# Antibody variants against a DUF1292 domain-containing protein

Target, a DUF1292 domain-containing protein from the Terrabacteria group: MKKEYDVVVLEDGLEYAVIDEITKNGNTYVYLVNVQDEEDFCIRKVVENDTEKFLVGLSSNEEFDEALLYFVNKNNYNLA

Starting antibody Fv, with heavy and light chains each numbered sequentially: VH: EVQLVESGGGLVQPGGSLRLSCAASGFKSGYYYLHWVRQAPGKGLEWVAEFLPYLGIPYYADSVKGRFTISADTSKNTAYLQMNSLRAEDTAVYYCARQALPGGPSGLYLRLDYWGQGTLVTVSS VL: DIQMTQSPSSLSASVGDRVTITCRASQSIDDYLAWYQQKPGKAPKLLIYSADYLESGVPSRFSGSRSGTDFTLTISSLQPEDFATYYCQQTDNLPWTFGQGTKVEIK

Predicted complex (target, then binder):
Amino acid sequence: MKKEYDVVVLEDGLEYAVIDEITKNGNTYVYLVNVQDEEDFCIRKVVENDTEKFLVGLSSNEEFDEALLYFVNKNNYNLA
Amino acid sequence: EVQLVESGGGLVQPGGSLRLSCAASGFKSGYYYLHWVRQAPGKGLEWVAEFLPYLGIPYYADSVKGRFTISADTSKNTAYLQMNSLRAEDTAVYYCARQALPGGPSGLYLRLDYWGQGTLVTVSS
Amino acid sequence: DIQMTQSPSSLSASVGDRVTITCRASQSIDDYLAWYQQKPGKAPKLLIYSADYLESGVPSRFSGSRSGTDFTLTISSLQPEDFATYYCQQTDNLPWTFGQGTKVEIK
Repeated sequence: MKKEYDVVVLEDGLEYAVIDEITKNGNTYVYLVNVQDEEDFCIRKVVENDTEKFLVGLSSNEEFDEALLYFVNKNNYNLA
Repeated sequence: EVQLVESGGGLVQPGGSLRLSCAASGFKSGYYYLHWVRQAPGKGLEWVAEFLPYLGIPYYADSVKGRFTISADTSKNTAYLQMNSLRAEDTAVYYCARQALPGGPSGLYLRLDYWGQGTLVTVSS
Repeated sequence: DIQMTQSPSSLSASVGDRVTITCRASQSIDDYLAWYQQKPGKAPKLLIYSADYLESGVPSRFSGSRSGTDFTLTISSLQPEDFATYYCQQTDNLPWTFGQGTKVEIK
């Protein structure tokens, strides 16, 4: 049976599958892939207020590299 | 058009060293894994190593760990496999191959979709 | 390490035959299995990924299936260009590992 993913619509109006999620150092990140282009991925951060959750862009290249490393390490791609 | 081209193979004596290159072109992004897979003459495929050029992260099969080292020159879209302390059992055609997208647990991205044509390494006296 | 046991090691078949090749994993690997075709002197070519997804450009006579830890590659009607060696590969855990190969020859 094939794995099915939750789908979200981002600010560009396109649909993305939520492939993975990780919480590290108080931040929750989601790994998203365009449902119509399997090579088009992005990482978003989950932000909450009292009543809603939203996905926001990352604040820097350094945050993106850090988040990507979290996902890489989660899936056992590691030197150490 | 996506292409991978290996080079640097040749004849070397046991205990010697050789450096292979894998030149990549036509990729849409720099977010991919590069894998080395080898095949001894008349034998099957053996996974050797993977490398994530963007983050500089390699992982090696136990049979080569400590002897082989991956590096890259991202300005040239080229990865290198430095092979030291070569043994007769390292004789093989060495392929580089691509896995698109880093790090997801999804089976949809866990495949080697592009392969080079290989370069022959012969370790013999 | 996850071991992939592929069978048969070789088979002989005629054009038009239905061919099945099996691959068994030493532990559960979910659907994380790929199939490759290799012709003499050429690099392997991806056929199937995620157990039963057909790679773009691969003829529909190729299909994959899973039952537990047993995986099957099927060629529904063998063509002259299908005589080659076939490999399965698990992609669940590093190190990725291949089956030993199945050579498909002309009868």

Every structure and binding effect described here is predicted by computation, not measured.

## Light CDR-L1 and heavy CDR-H2

The first variant carries light D31E in CDR-L1, and the modelled interaction gets weaker. Light Asp31 forms a salt bridge with target Lys2, whereas the glutamate version cannot be placed reliably. Since the charge is unchanged, the extra length may be the difficulty. The starting design remains the template, the best design so far and the basis of the next variant.

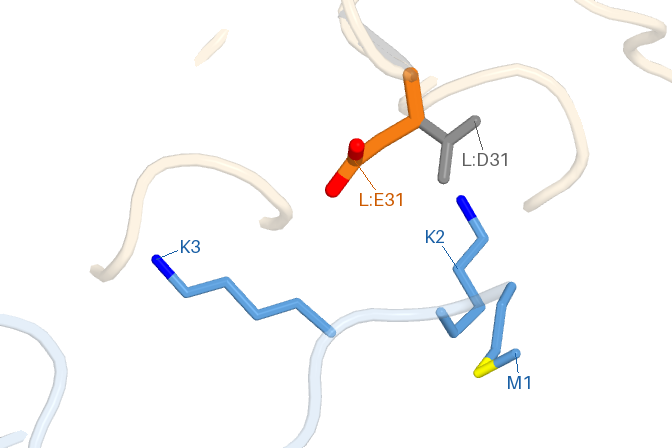
Light D31E is overlaid on the template's pose near target Met1, Lys2 and Lys3, with the old side chain gray, the new one orange and target residues blue. Dashes in these pictures mark polar contacts in a single prediction; the text counts only contacts that most of the models share.

Heavy Y59R, in CDR-H2, also weakens the modelled interaction. The tyrosine only grazes target Asn78, and with arginine the pose is uncertain. So faint a contact does not explain the loss.

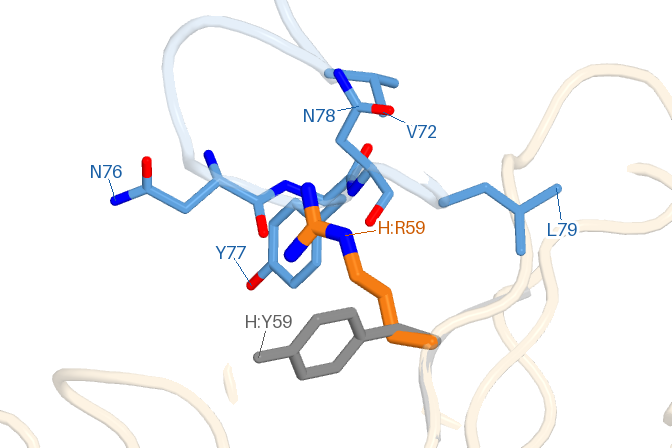
Heavy Y59R is overlaid on the template's pose near target Asn76, Tyr77 and Asn78.

## Heavy CDR-H3 and CDR-H1

With heavy P105R in CDR-H3, the predicted interaction is weaker. Heavy Pro105 rests against target Asp20. Arginine could in principle pair with that acid, yet no dependable pose emerges, suggesting that proline's compact ring and backbone restraint matter more than charge.

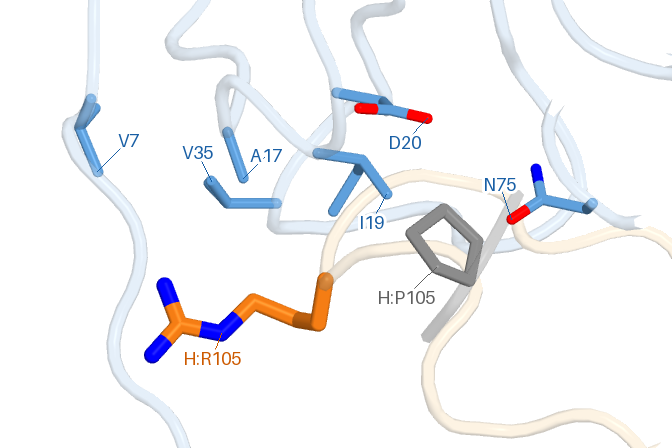
Heavy P105R is overlaid on the template's pose near target Ile19 and Asp20.

In the same loop, heavy L101E gives a weaker modelled interaction. The leucine lies against target Phe41, while the glutamate variant has no well-defined placement. A carboxylate is probably a poor substitute for a hydrocarbon beside this aromatic ring.

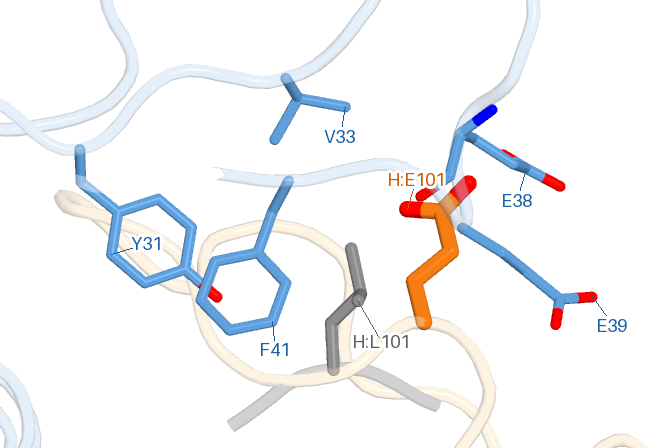
Heavy L101E is overlaid on the template's pose near target Glu38, Glu39 and Phe41.

Heavy Y31F removes a hydroxyl from CDR-H1, and the modelled interaction gets stronger. Where the tyrosine meets target Phe64, phenylalanine reaches both Phe64 and Phe41, a patch that seems to prefer a wholly nonpolar ring. The pose also shifts: heavy Lys28 gains a salt bridge to target Asp37 and contact with target Glu39, and heavy Leu108 settles against target Tyr5. This variant becomes the template.

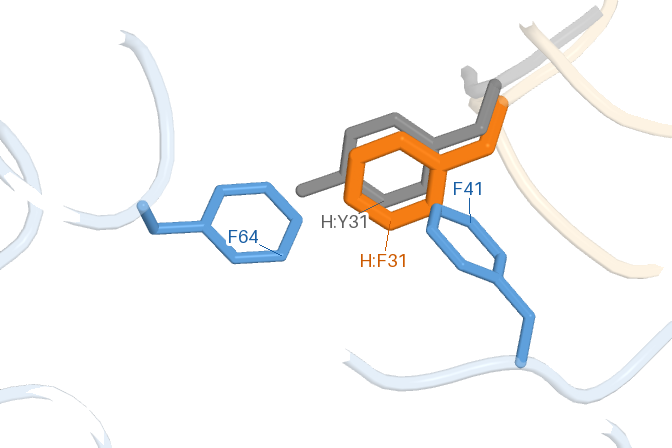
Heavy Y31F is shown with target Phe41 and Phe64.

At the base of CDR-H3, heavy R98Q makes the predicted interaction much weaker. Heavy Arg98 forms a salt bridge with target Glu39, and the glutamine variant cannot be positioned with confidence. Losing the positive charge is a likely cause.

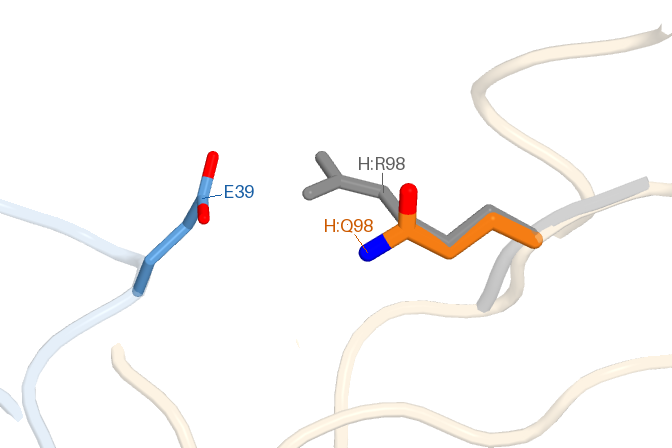
Heavy R98Q is overlaid on the template's pose beside target Glu39.

The modelled interaction strengthens with heavy Y109W, further along CDR-H3. Tryptophan keeps the tyrosine's contacts with target Ile19 and Val33, and adds both packing against target Glu38 and a hydrogen bond to its backbone. The larger ring, with its NH donor, appears well suited to a hydrophobic patch with a polar edge. Two contacts seen in the starting design also return: heavy Leu52 against target Val72, and the salt bridge from light Asp52 to target Lys2. The template now holds heavy Y31F and Y109W.

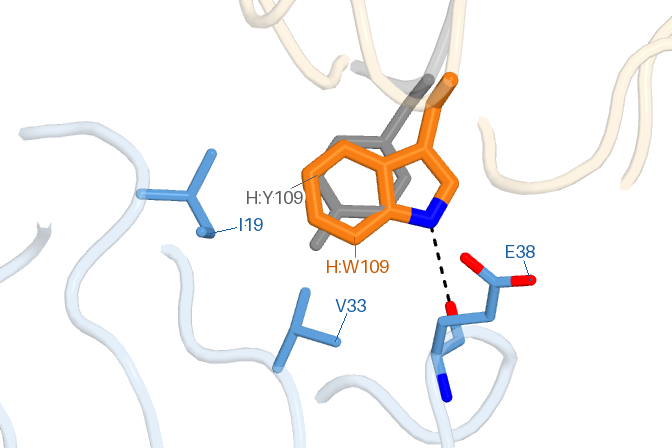
Heavy Y109W is shown with target Ile19, Val33 and Glu38.

Heavy R98Y puts a ring at the base of CDR-H3 and leaves the modelled interaction far weaker. The salt bridge to target Glu39 gives way to a glancing contact, and the pose moves. Heavy Leu101 loses target Glu39, heavy Pro102 loses target Leu68, and the backbone of heavy Gly103 loses its hydrogen bond to target Asn75. Two very different neutral residues thus fare badly here, which points to a need for the charge.

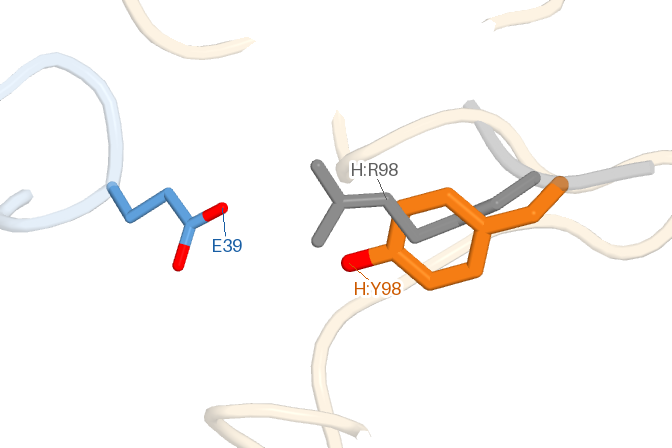
Heavy R98Y is shown with target Glu39.

## Light CDR-L3 and the target's C-terminal tail

Light D92G removes a side chain from CDR-L3, and the predicted interaction grows stronger. The aspartate only brushes target Asn78, whereas glycine hydrogen-bonds to it through its own backbone, including a backbone-to-backbone link. Glycine's small size and flexibility may let the tail lie closer. Heavy Tyr59 also gains a hydrogen bond to target Tyr77, while light Ile29 and Tyr32 meet target Leu79 and Asn78, respectively. The replacement joins the template.

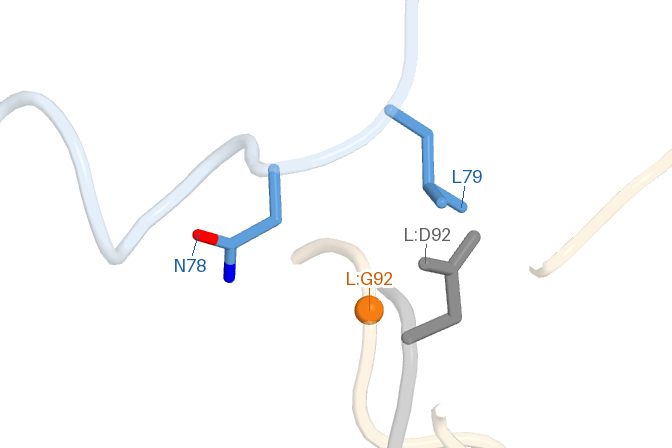
Light D92G is shown with target Asn78 and Leu79.

## The heavy loops along the target's helix and strands

Heavy G103L adds bulk to CDR-H3 and weakens the modelled interaction. Glycine sits at the edge of contact with target Tyr31, Phe71, Val72 and Asn75. Leucine packs against all of them, and its backbone hydrogen-bonds to target Tyr31. However, heavy Pro102 loses its own bond to that tyrosine and its contact with target Leu68, and heavy Lys28 leaves target Glu39. Filling this space apparently costs more than it brings.

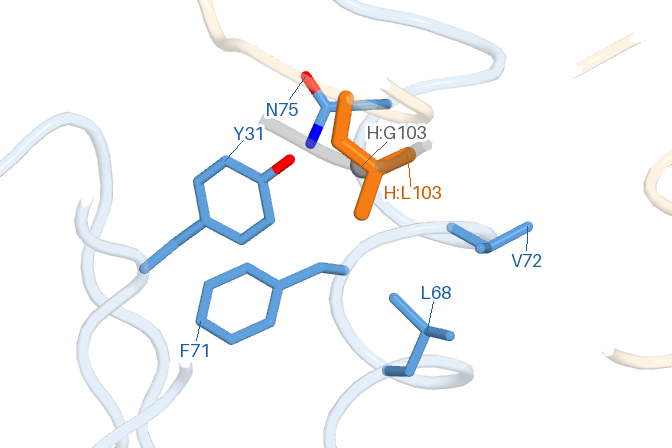
Heavy G103L is shown with target Tyr31, Leu68, Phe71, Val72 and Asn75.

A much weaker predicted interaction follows heavy Y33G in CDR-H1. In the template this tyrosine only skims target Val72, and glycine makes no consistent contact. The losses appear elsewhere: heavy Tyr59 gives up its hydrogen bond and packing with target Tyr77, and heavy Pro102 parts from target Phe41. The ring may therefore serve as a support for neighbouring loops.

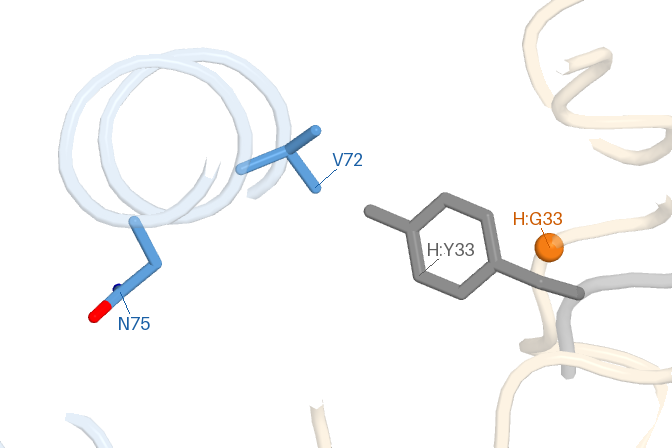
Heavy Y33G is shown with target Val72 and Asn75.

Back in CDR-H3, heavy G103S makes the modelled interaction far weaker. Glycine's marginal contacts with target Tyr31 and the helix give way to an unresolved pose. Contacts do not explain why serine is so costly, but together with the leucine result it suggests that the loop needs glycine's backbone freedom.

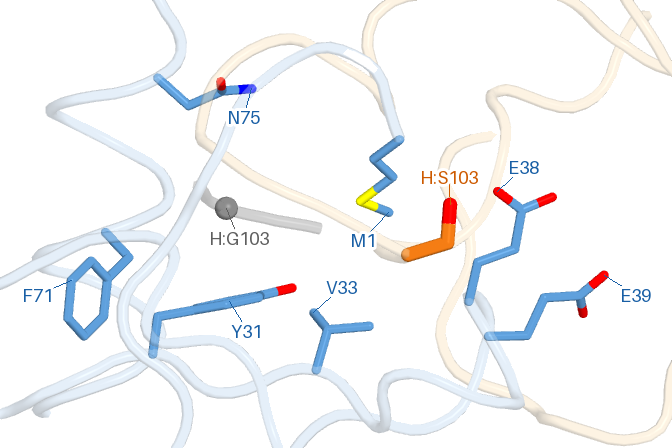
Heavy G103S is overlaid on the template's pose near target Tyr31, Phe71 and Asn75.

The predicted interaction also weakens with heavy P105I. Proline's contact with target Asp20 disappears, and isoleucine finds no lasting partner. Heavy Tyr33, heavy Glu50 and light Leu94 gain contacts with target Val72, Asn76 and Tyr77, respectively, but heavy Ala100 and Leu101 lose target Glu39, and heavy Pro102 loses target Leu68. As with arginine, removing the proline probably disturbs the shape of CDR-H3.

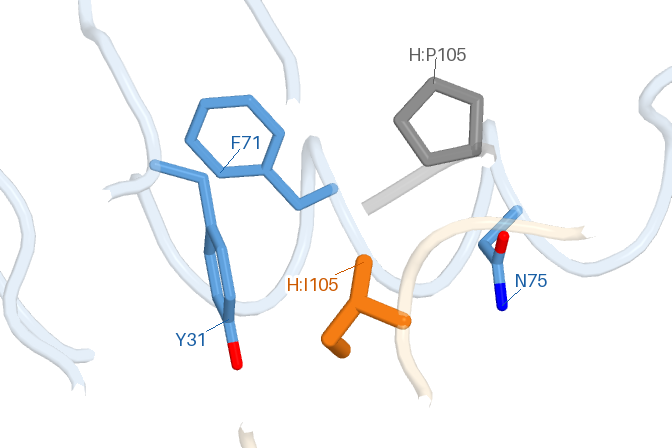
Heavy P105I is shown near target Tyr31, Phe71 and Asn75, with the template overlaid on the variant's pose.

With heavy S106V, one position along, the modelled interaction gets much weaker. Serine hydrogen-bonds to target Tyr5, while the valine variant yields no trustworthy pose. Valine lacks the hydroxyl and adds a branch close to the backbone, and either change could be responsible.

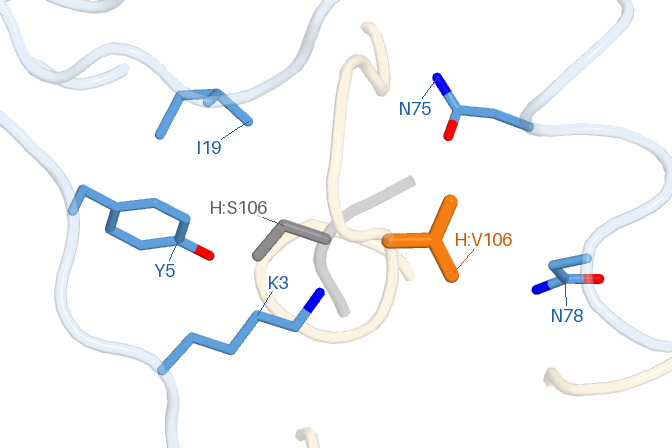
Heavy S106V is shown with target Lys3, Tyr5 and Ile19.

Heavy L101F enlarges a hydrophobic CDR-H3 side chain, and the predicted interaction comes out weaker. Leucine contacts target Glu39 and Phe41; phenylalanine keeps Phe41 but trades Glu39 for target Tyr31 and Leu68. Heavy Ala100 also loses target Glu39, and heavy Tyr59 leaves target Tyr77 to hydrogen-bond with target Asn73. New contacts from heavy Glu50 to target Asn76 and from light Leu94 to target Tyr77 do not appear to compensate. Taken with the glutamate result, this suggests that both leucine's size and its nonpolar character matter.

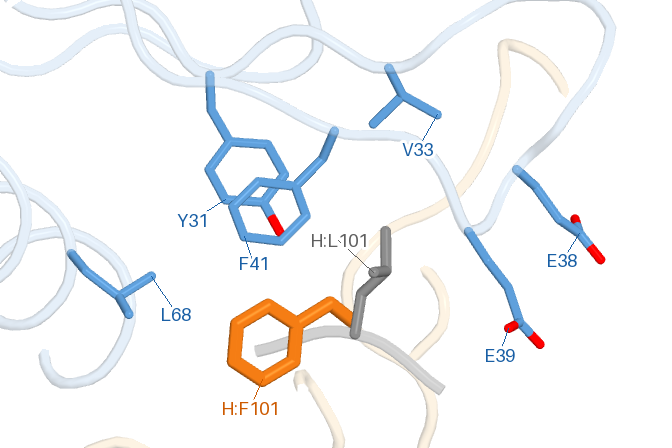
Heavy L101F is shown with target Tyr31, Glu39, Phe41 and Leu68.

## The whole interface

The best design combines heavy Y31F, heavy Y109W and light D92G. Its modelled interaction is far stronger than the starting design's, and its interface is predicted with confidence.

Final sequences: VH: EVQLVESGGGLVQPGGSLRLSCAASGFKSGFYYLHWVRQAPGKGLEWVAEFLPYLGIPYYADSVKGRFTISADTSKNTAYLQMNSLRAEDTAVYYCARQALPGGPSGLWLRLDYWGQGTLVTVSS VL: DIQMTQSPSSLSASVGDRVTITCRASQSIDDYLAWYQQKPGKAPKLLIYSADYLESGVPSRFSGSRSGTDFTLTISSLQPEDFATYYCQQTGNLPWTFGQGTKVEIK

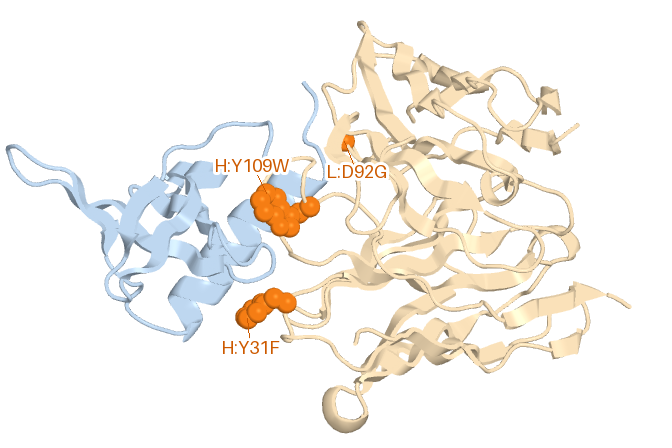
The final complex has the target in pale blue, the antibody in pale orange, and heavy Y31F, heavy Y109W and light D92G marked as orange spheres.

The predictions favor nonpolar side chains against target Phe41, Phe64 and Leu68, supplied by heavy Phe31, Leu101 and Pro102, with heavy Leu52, Tyr54 and Leu55 lining the helix. Over target Ile19 and Val33 they favor heavy Trp109, a large ring that can also donate a hydrogen bond. Complementary charges surround this core. The best supported is heavy Arg98 with target Glu39, while heavy Lys28, heavy Arg111 and light Asp52 pair with target Asp37, Glu38 and Lys2, respectively, but are untested by replacement. Target Tyr5 appears to want a small polar partner, heavy Ser106, and the target's tail suits backbone hydrogen bonds from light Gly92 through Leu94.

The predictions argue against neutralizing heavy Arg98, stripping the ring from heavy Tyr33, making heavy Leu101 acidic or aromatic, or replacing heavy Gly103, Pro105 or Ser106. They also prefer light Asp31 to glutamate and heavy Tyr59 to arginine. Residues that hardly meet the target can still matter, and extra contacts at one position are worth weighing against what its neighbours lose.